The target was glutathione peroxidase.

Target sequence: MTEPETTPPVETVAAGDVPPDHLAINPRSPHFDAEKLRRGIGIRFKGVVRNNVEEYCISEGWVRVQAGRTTDRKGNPLTLKLTGPVEAWYEDLGENPPVAKI

Starting nanobody, numbered sequentially along its chain: QVQLVESGGGLVQAGGSLRLSCAASGSISSINIMGWYRQAPGKERELVAAITSDGSTYYADSVKGRFTISRDNAKNTVYLQMNSLKPEDTAVYYCNFEEFTDYGGDLTEEDYWGKGTPVTVSS

Structure prediction before any mutation:
């Protein structure tokens, strides 16, 4: 009969104290969460830490960043969607925090 | 490296409509913002409308509900449909193309501007 196919062990990243999958700084967004944002959110996008991220989604793999000088009439920046791998962590956890990622 | 060709301006009666076009050619990045600014005599240039490569839009409050920005990514062309025009819309309209390159942490920006197309709205 057929031999069972061996699969590699599924590696599960243990859920630690990590940011949610989707978060936005705009208070009118359904993904806004003031308490989580207050902790500070570190973002790594395509392997590089970024400071200017206004919204991210880890599972969908994108960030929104401020688009230079372009703003709406209320001074809110227009954003650009960049696609790629996203990792996030809370900045209030000090060195080597747990990282949310795929 | 990017060239912009504007068209569609002119003279129109109040309440009328115009459609501006701006075609970008040359080496075009996939991350960009196309838009329209306007400058009336004696005034500062102001942003009228913009549209990002991913389809997000901005409109100045003075034009919301009357103007519509759209783009054709296959032709790298942006359009401004201007309806219900008023004399205060009289200005030179400039196409703007902001091109971005992601250097792994920052977006580097280059700006390109059209020569401007005059729009006059008579009462």
């Amino acid at each position: 009969m057929t031999e069972p196919e061996t699969t590699p062990p599924v590696e599960t990243v243990a859920a630690g104290d990590v940011p949610p999958d989707h978060l936005a700084i705009n208070p009118r967004s359904p993904h806004f969460d003031a308490e989580k944002l207050r902790r500070g959110i570190g973002i790594r996008f395509k392997g590089v830490v970024r400071n200017n991220v206004e919204e991210y989604c880890i599972s969908e793999g994108w960030v929104r960043v401020q688009a230079g000088r372009t703003t709406d009439r209320k001074g809110n920046p227009l954003t650009l969607k960049l696609t790629g791998p996203v990792e996030a962590w809370y900045e209030d956890l000090g060195e080597n925090p747990p990282v949310a990622k795929i | 490296q990017v060239q912009l060709v504007e068209s569609g301006g002119g003279l129109v009666q109040a309440g009328g409509s115009l459609r501006l076009s701006c075609a970008a050619s040359g080496s075009i990045s996939s991350i960009n913002i196309m838009g329209w600014y306007r400058q009336a005599p004696g005034k500062e240039r102001e942003l009228v409308a913009a549209i990002t490569s991913d389809g997000s839009t901005y409109y100045a409050d003075s034009v919301k509900g009357r103007f519509t920005i759209s783009r054709d990514n296959a032709k790298n062309t942006v359009y401004l449909q201007m309806n219900s025009l008023k004399p205060e819309d009289t200005a030179v309209y400039y196409c703007n193309f902001e091109e971005f390159t992601d250097y792994g942490g920052d977006l580097t920006e280059e700006d390109y501007w059209g020569k401007g197309t005059p729009v006059t709205v008579s009462s």

All structures and outcomes were computed, not measured, with each effect inferred by comparing predicted interfaces.

## Mutant 1: S56M

The predicted effect of S56M was much stronger binding than in the starting design. The original serine in CDR2 had only grazed target R64 and L78, whereas methionine rested against L78. Its longer, nonpolar side chain probably covered that leucine better. The binder's framework also engaged a target loop, with Y37 hydrogen-bonding to target D72 and L47 meeting target D72 and R73. This mutant became the best design so far.

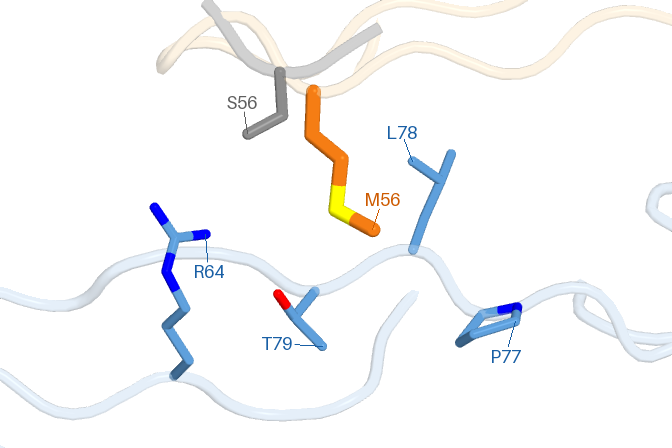
S56M is shown with the old side chain in gray, the new one in orange, and target R64, P77, L78 and T79 in blue. These views use one predicted model apiece and draw its polar contacts as dashes; the text counts only contacts that most of the models share.

## Mutant 2: D54Q

D54Q left the binder's modelled hold looser than that of the best design so far. The CDR2 aspartate had formed a salt bridge with target R64 and touched target K81. Glutamine gave up the bridge, lay against target L80 and K81, and hydrogen-bonded to the K81 backbone. Elsewhere, binder I31 lost target L82, binder I33 lost target L80, and binder E109 lost its salt bridge to target R69. The new contacts apparently did not repay these losses, and the edit was set aside.

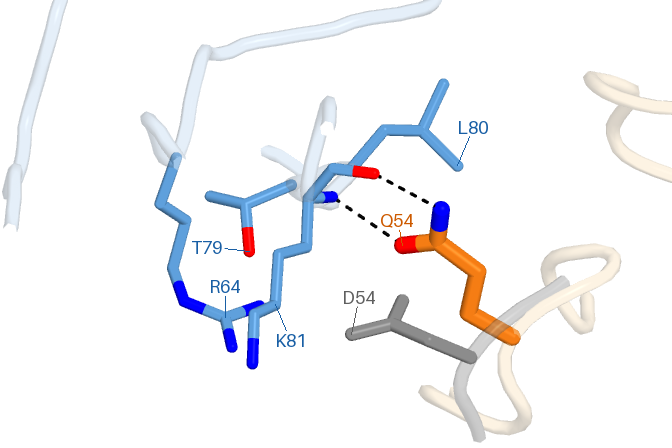
D54Q is shown beside target R64, T79, L80 and K81.

## Mutant 3: I33V and D54Q

With I33V and D54Q, predicted binding fell far below that of the best design so far. In CDR1, I33 had leaned on target L80, but the shorter valine only brushed target L78. Binder Q54 again traded the bridge to target R64 for a bond to the K81 backbone. Binder Y37 and L47 lost their contacts at target D72 and R73, although binder D102 gained a salt bridge to target K46. Since D54Q alone had cost less, shortening residue 33 probably added to the damage in this setting. The pair was dropped.

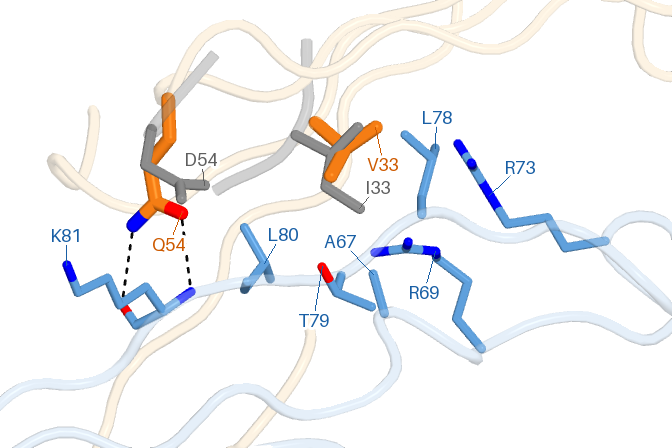
I33V and D54Q are shown with target residues including A67, L78, L80 and K81.

## Mutant 4: N96F and D106P

Computed against the best design so far, N96F with D106P was strongly negative for binding. In CDR3, N96 had hydrogen-bonded to target R69, while D106 had scarcely reached target R50. The mutant could not be placed reliably on the target, so its contacts were unknown. Phenylalanine replaced a polar group with a bulky ring and proline restricted the backbone, and either might have disturbed CDR3. Neither was kept.

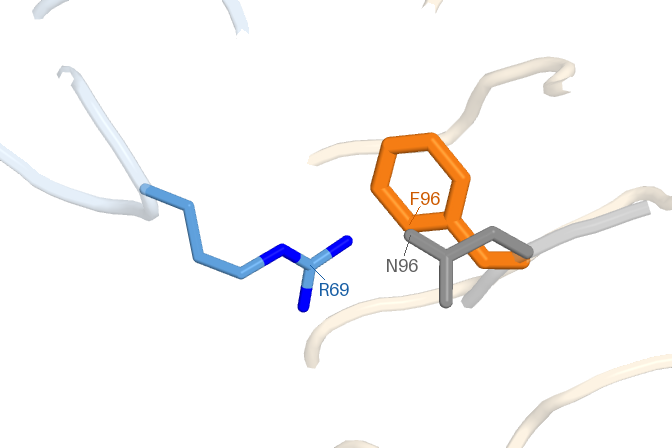
N96F is shown near target R69, with the mutant laid onto the earlier design's pose.

## Mutant 5: I33V, D54Q and Y58M

For I33V, D54Q and Y58M, the prediction was greatly weakened binding relative to the best design so far. In CDR2, Y58 had lain against target R73, N76 and L78. Methionine kept L78 and shifted to target T70, T71 and D72. Binder D61 gained a salt bridge to target R73, while binder Y37 and L47 lost their contacts with that loop.

Binder V33 lost target L80 and only skimmed A67 and L78, and binder Q54 again exchanged the target R64 bridge for the K81 backbone bond. Adding M58 did not rescue the other two edits, and the combination was rejected.

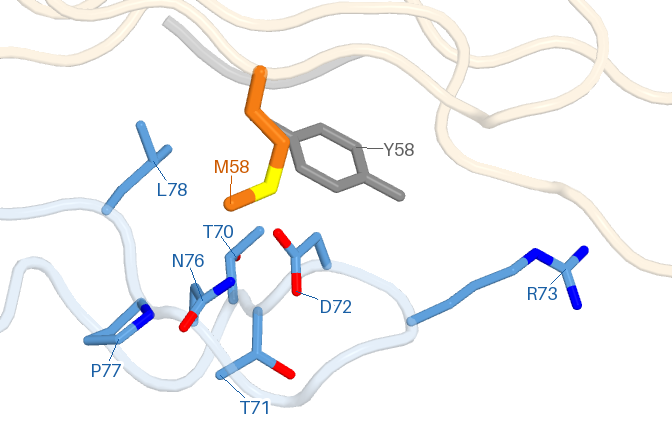
Y58M is shown along the target loop, including T70, T71, D72, R73 and L78.

## Mutant 6: I33L and Y58W

I33L with Y58W was predicted to reduce affinity sharply from that of the best design so far. The binder shifted on the target. Its residue 33 left target L80 for faint contact with target R50 and N52, and its residue 58 left target R73, N76 and L78 to settle against N52. Binder Y37 and L47 also lost their loop contacts. The larger ring may not have fitted the old site, but its effect could not be separated from that of I33L. Both were discarded.

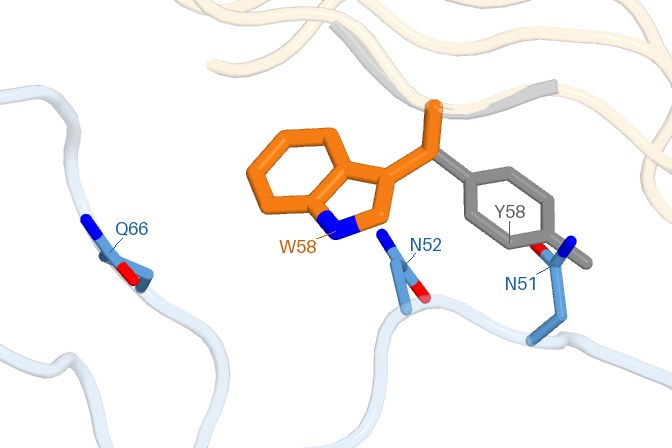
Y58W is shown with target N51, N52 and Q66, with the old binder laid onto the new pose.

## Mutant 7: N96S, E98Q and D102A

The expected effect of N96S, E98Q and D102A was much weaker binding than in the best design so far. These CDR3 positions had all engaged arginines: N96 through a hydrogen bond to target R69, E98 through a salt bridge to the same residue, and D102 through a salt bridge to target R50. No dependable pose emerged for the mutant. Neutralizing acids that faced positive charges was a plausible cause, though no single edit could be blamed. None was carried forward.

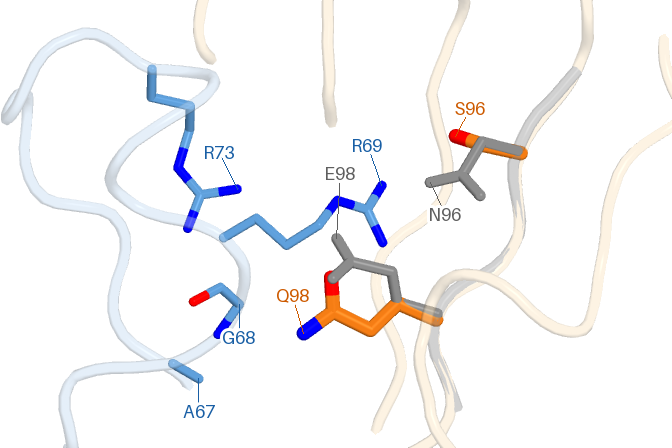
E98Q and N96S are shown near target A67, G68, R69 and R73, with the mutant laid onto the earlier design's pose.

## Mutant 8: D54Q, Y58M and E98R

D54Q, Y58M and E98R left the modelled hold tighter than that of the best design so far. Binder R98 gave up glutamate's salt bridge to target R69 but still lay alongside it, and hydrogen-bonded to target T70 and the A67 backbone. Binder M58 spread over target T70, T71, D72, P77 and L78, while Q54 bonded to the target K81 backbone in place of the R64 bridge. Binder D61 reached target R73, although binder I31 lost target L82, and binder Y37 and L47 lost target D72.

Arginine's reach and hydrogen-bond donors may have suited this loop despite the nearby positive charge. Mutant 5 had shared Q54 and M58 but also carried V33, so that comparison did not isolate E98R. All three edits entered the best design so far.

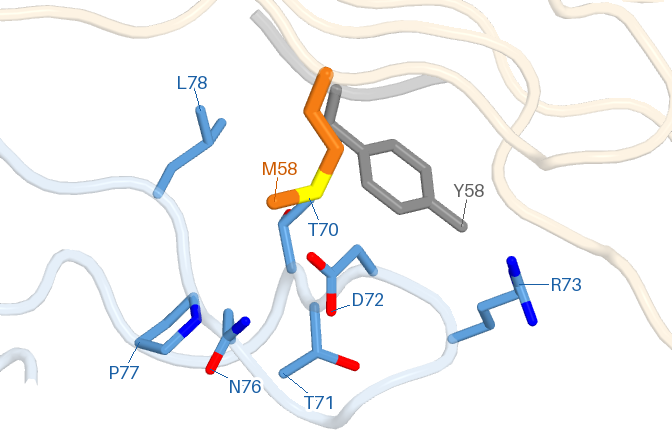
Y58M is shown with target residues including T70, T71, D72, P77 and L78.

## Mutant 9: T52I and T57S

With T52I and T57S, predicted binding dropped steeply from the best design so far. In CDR2, T52 had nestled against target L78 and L80, while T57 had made only marginal contact with L78. The mutant's placement was too uncertain for contacts to explain the loss. Isoleucine might have crowded the leucines, or serine might have altered the shape of CDR2. Both threonines stayed.

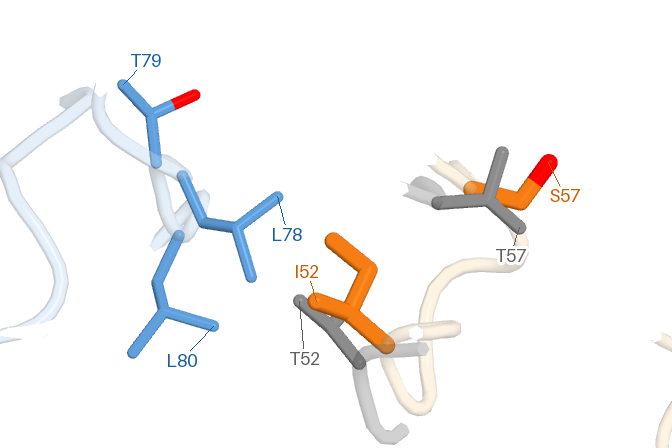
T52I and T57S are shown beside target L78, T79 and L80.

## Mutant 10: M56N

Computed against the best design so far, M56N was negative for binding. Methionine's contact with target L78 gave way to glancing contact with target R64, L78 and T79. Like the original serine, asparagine was shorter and more polar, which supported the inference that this position benefited from a nonpolar chain long enough to cover the leucine. Binder M56 was retained.

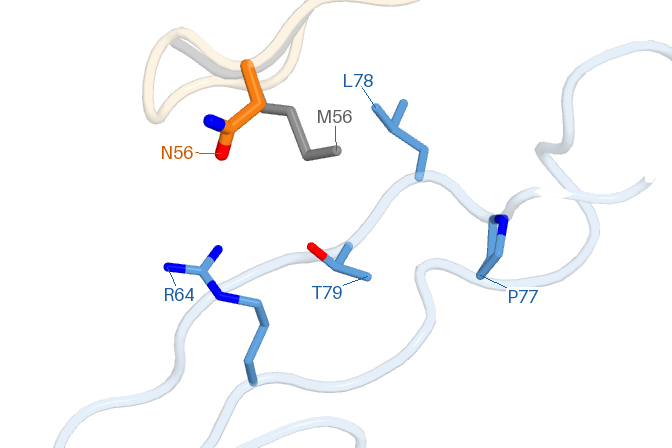
M56N is shown with target R64, P77, L78 and T79.

## Mutant 11: R98D and L107Y

For R98D with L107Y, the prediction was greatly weakened binding relative to the best design so far. The short aspartate lost arginine's contacts with target A67, R69 and T70 and hardly reached G68, so an acid here did not restore the earlier salt bridge. In CDR3, L107 had touched target V65 and L82, but tyrosine kept only L82.

Binder D102 lost its bridge to target R50 and D61 lost target R73, while binder I33 and Y37 gained target A67 and T70, respectively. Too little reach at 98 or a poor fit at 107 could have been responsible. Neither edit was kept.

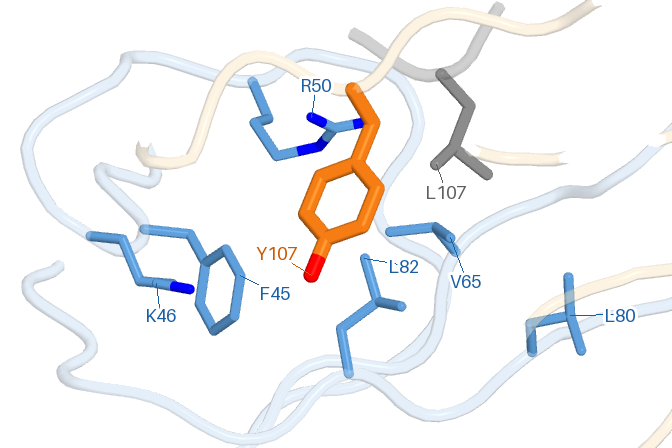
L107Y is shown among target F45, K46, R50, V65, L80 and L82.

## Mutant 12: D102G and D106E

D102G with D106E was modelled as a large loss of affinity from the best design so far. Glycine removed the salt bridge to target R50 and made no lasting contact. Binder residue 106 remained at the fringe of R50, so the longer acid did not take over, and binder Q54 lost target L80. The missing bridge was the likeliest cause, though the edits were not separated. Both were dropped.

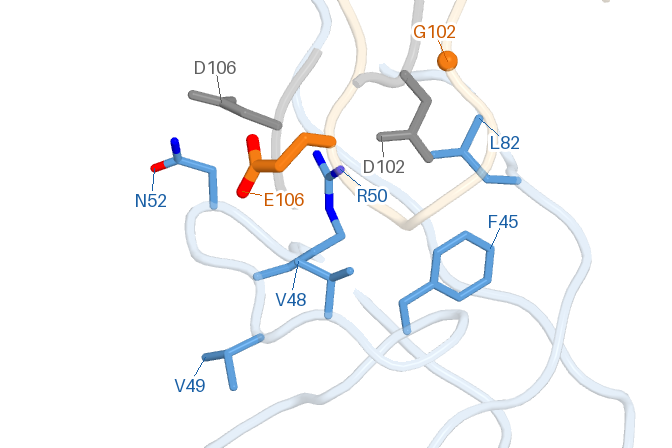
D102G and D106E are shown with target residues including F45, V48, V49 and R50.

## Mutant 13: I31L and I33V

The predicted effect of I31L with I33V was stronger binding than in the best design so far. In CDR1, leucine kept isoleucine's contact with target L80 and added L82, while valine kept target L78 and released L80. Binder F100 gained target G68, and binder R98 lost its bond to the target A67 backbone.

The pair may have fitted the target's row of leucines better. I33V had appeared in much poorer mutants earlier, so its effect may have depended on its neighbors, or I31L may have outweighed its cost. Both edits entered the best design so far.

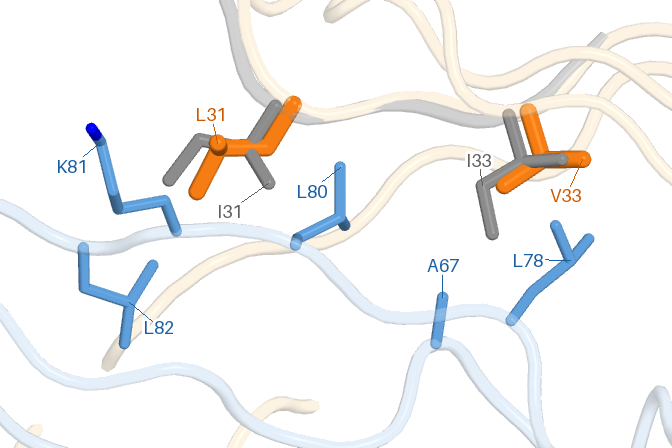
I31L and I33V are shown against target A67, L78, L80, K81 and L82.

## Mutant 14: D102Q

D102Q left the modelled hold far looser than that of the best design so far. Neutral glutamine lost the salt bridge to target R50 and only brushed target F45, K46 and L82. As a lone edit, it gave the clearest evidence that binder D102 mattered, probably through that charge pairing. The aspartate stayed.

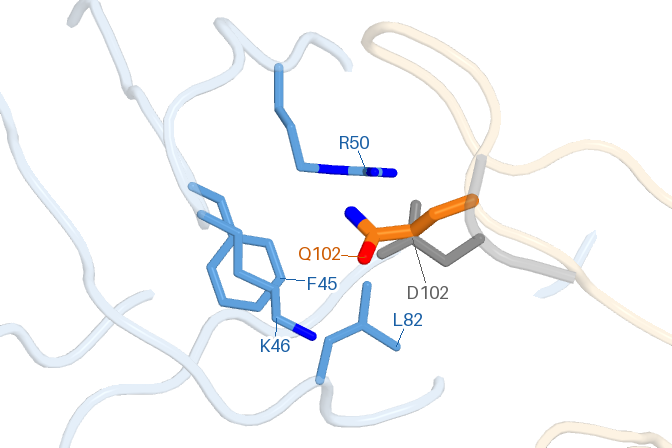
D102Q is shown with target F45, K46, R50 and L82.

## Mutant 15: M58Y and F100Y

With M58Y and F100Y, predicted binding went down from the best design so far. Tyrosine at 58 kept target L78 but lost T70, T71, D72 and P77. In CDR3, tyrosine at 100 kept target A67 and L80 and added a hydrogen bond to the A67 backbone, but lost G68. Binder M56 lost target T79, and binder D61 lost its contact and salt bridge with target R73. Reduced coverage of the loop seemed to outweigh the new bond, and neither edit was adopted.

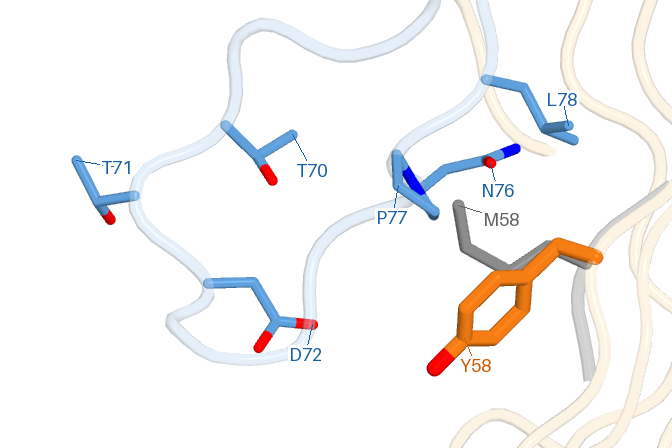
M58Y is shown beside target T70, T71, D72, N76, P77 and L78.

## Mutant 16: F100I, D102E and D106Y

Computed against the best design so far, F100I, D102E and D106Y together were strongly negative for binding. Isoleucine touched only target A67, where phenylalanine had also covered G68 and L80. Glutamate preserved the charge at 102 yet lost the bridge to target R50, and binder residue 106 stayed peripheral. Binder R98 regained the target A67 backbone and L107 reached target R50, but these gains apparently could not offset the lost ring and bridge. The set was rejected.

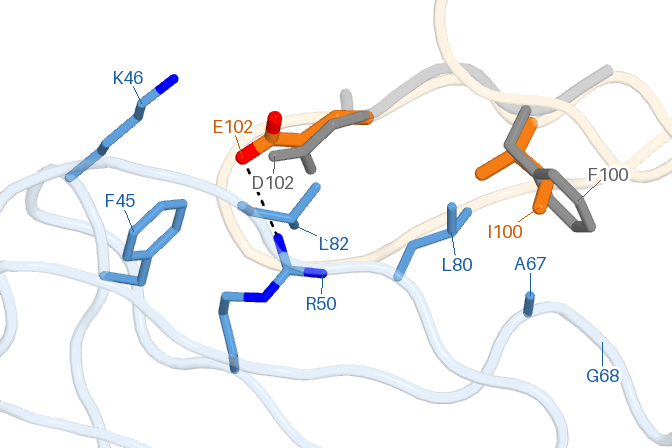
F100I and D102E are shown with target residues including R50, A67, G68 and L80.

## Mutant 17: Q54V, M56D and R98S

For Q54V, M56D and R98S, the prediction was greatly weakened binding relative to the best design so far. Neither valine nor serine held a steady contact, so binder residue 54 lost target L80 and K81, and residue 98 lost its bond to target T70. Aspartate at 56 exchanged target L78 and T79 for a salt bridge to target R64, while binder D61 lost its bridge to target R73. The new charge pair probably could not compensate for shortening all three side chains. None of the edits was kept.

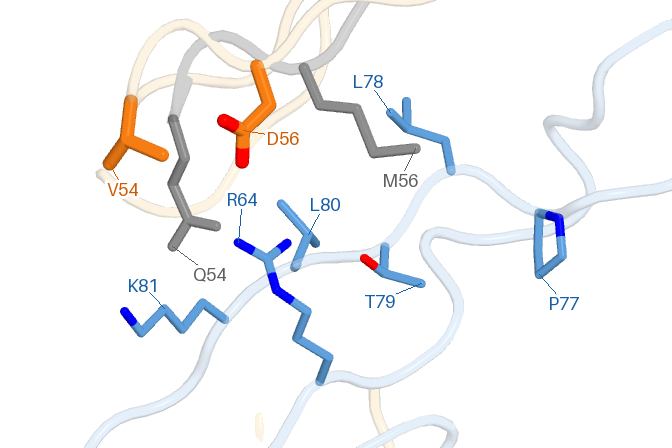
M56D and Q54V are shown with target residues including R64, L78, T79, L80 and K81.

## Mutant 18: M58Y and D102E

M58Y with D102E was predicted to reduce affinity relative to the best design so far. Tyrosine kept target P77 and L78 but released T70, T71 and D72, and glutamate paired with target K46 instead of R50. As in mutant 15, binder M56 lost target T79 and D61 lost target R73, which suggested a link to the shared M58Y edit. New hydrogen bonds from binder Y37 to target R69 and D72, along with the substitute bridge, may have limited the damage. The pair was not adopted.

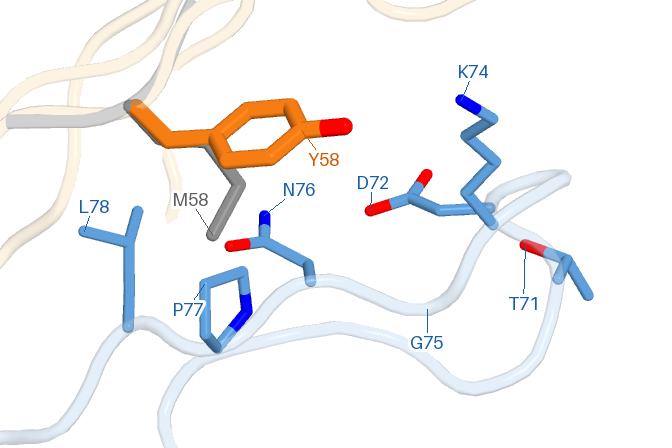
M58Y is shown with target residues including T71, D72, P77 and L78.

## The best design and what the predictions favored

Mutant 13 was the best design overall, with much stronger predicted binding than the start and a confidently modelled interface. It carried I31L, I33V, D54Q, S56M, Y58M and E98R.

Final sequence: QVQLVESGGGLVQAGGSLRLSCAASGSISSLNVMGWYRQAPGKERELVAAITSQGMTMYADSVKGRFTISRDNAKNTVYLQMNSLKPEDTAVYYCNFREFTDYGGDLTEEDYWGKGTPVTVSS

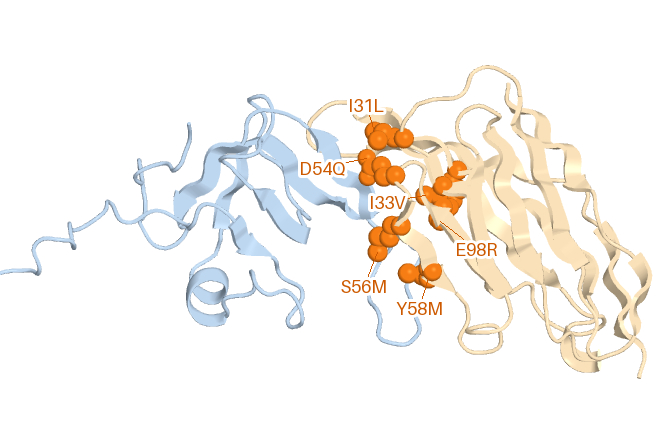
The final complex is shown with the target in pale blue, the binder in pale orange, and side chains that differ from the start as orange spheres.

The predictions favored largely nonpolar cover for target L78, L80 and L82, supplied by binder L31, V33, T52, M56, F100 and L107. Single edits gave the firmest support to two choices: a long nonpolar methionine at binder position 56, and an aspartate at 102 paired with target R50.

Along the target loop from A67 to L78, they favored a flexible methionine at binder position 58 and a long hydrogen-bond donor, arginine, at 98, with framework D61 pairing with target R73. Those two edits succeeded as a group with Q54, which bonded to the target K81 backbone but was unfavorable alone. Binder V33 likewise appeared in an improvement only alongside L31.

The predictions argued against short polar residues at binder position 56 and against replacing D102, even with glutamate in the combinations tried. With less certainty, because the edits came in groups, they also disfavored aromatic residues at 58 in place of methionine, short side chains at 98, and replacing T52, N96, F100 or L107.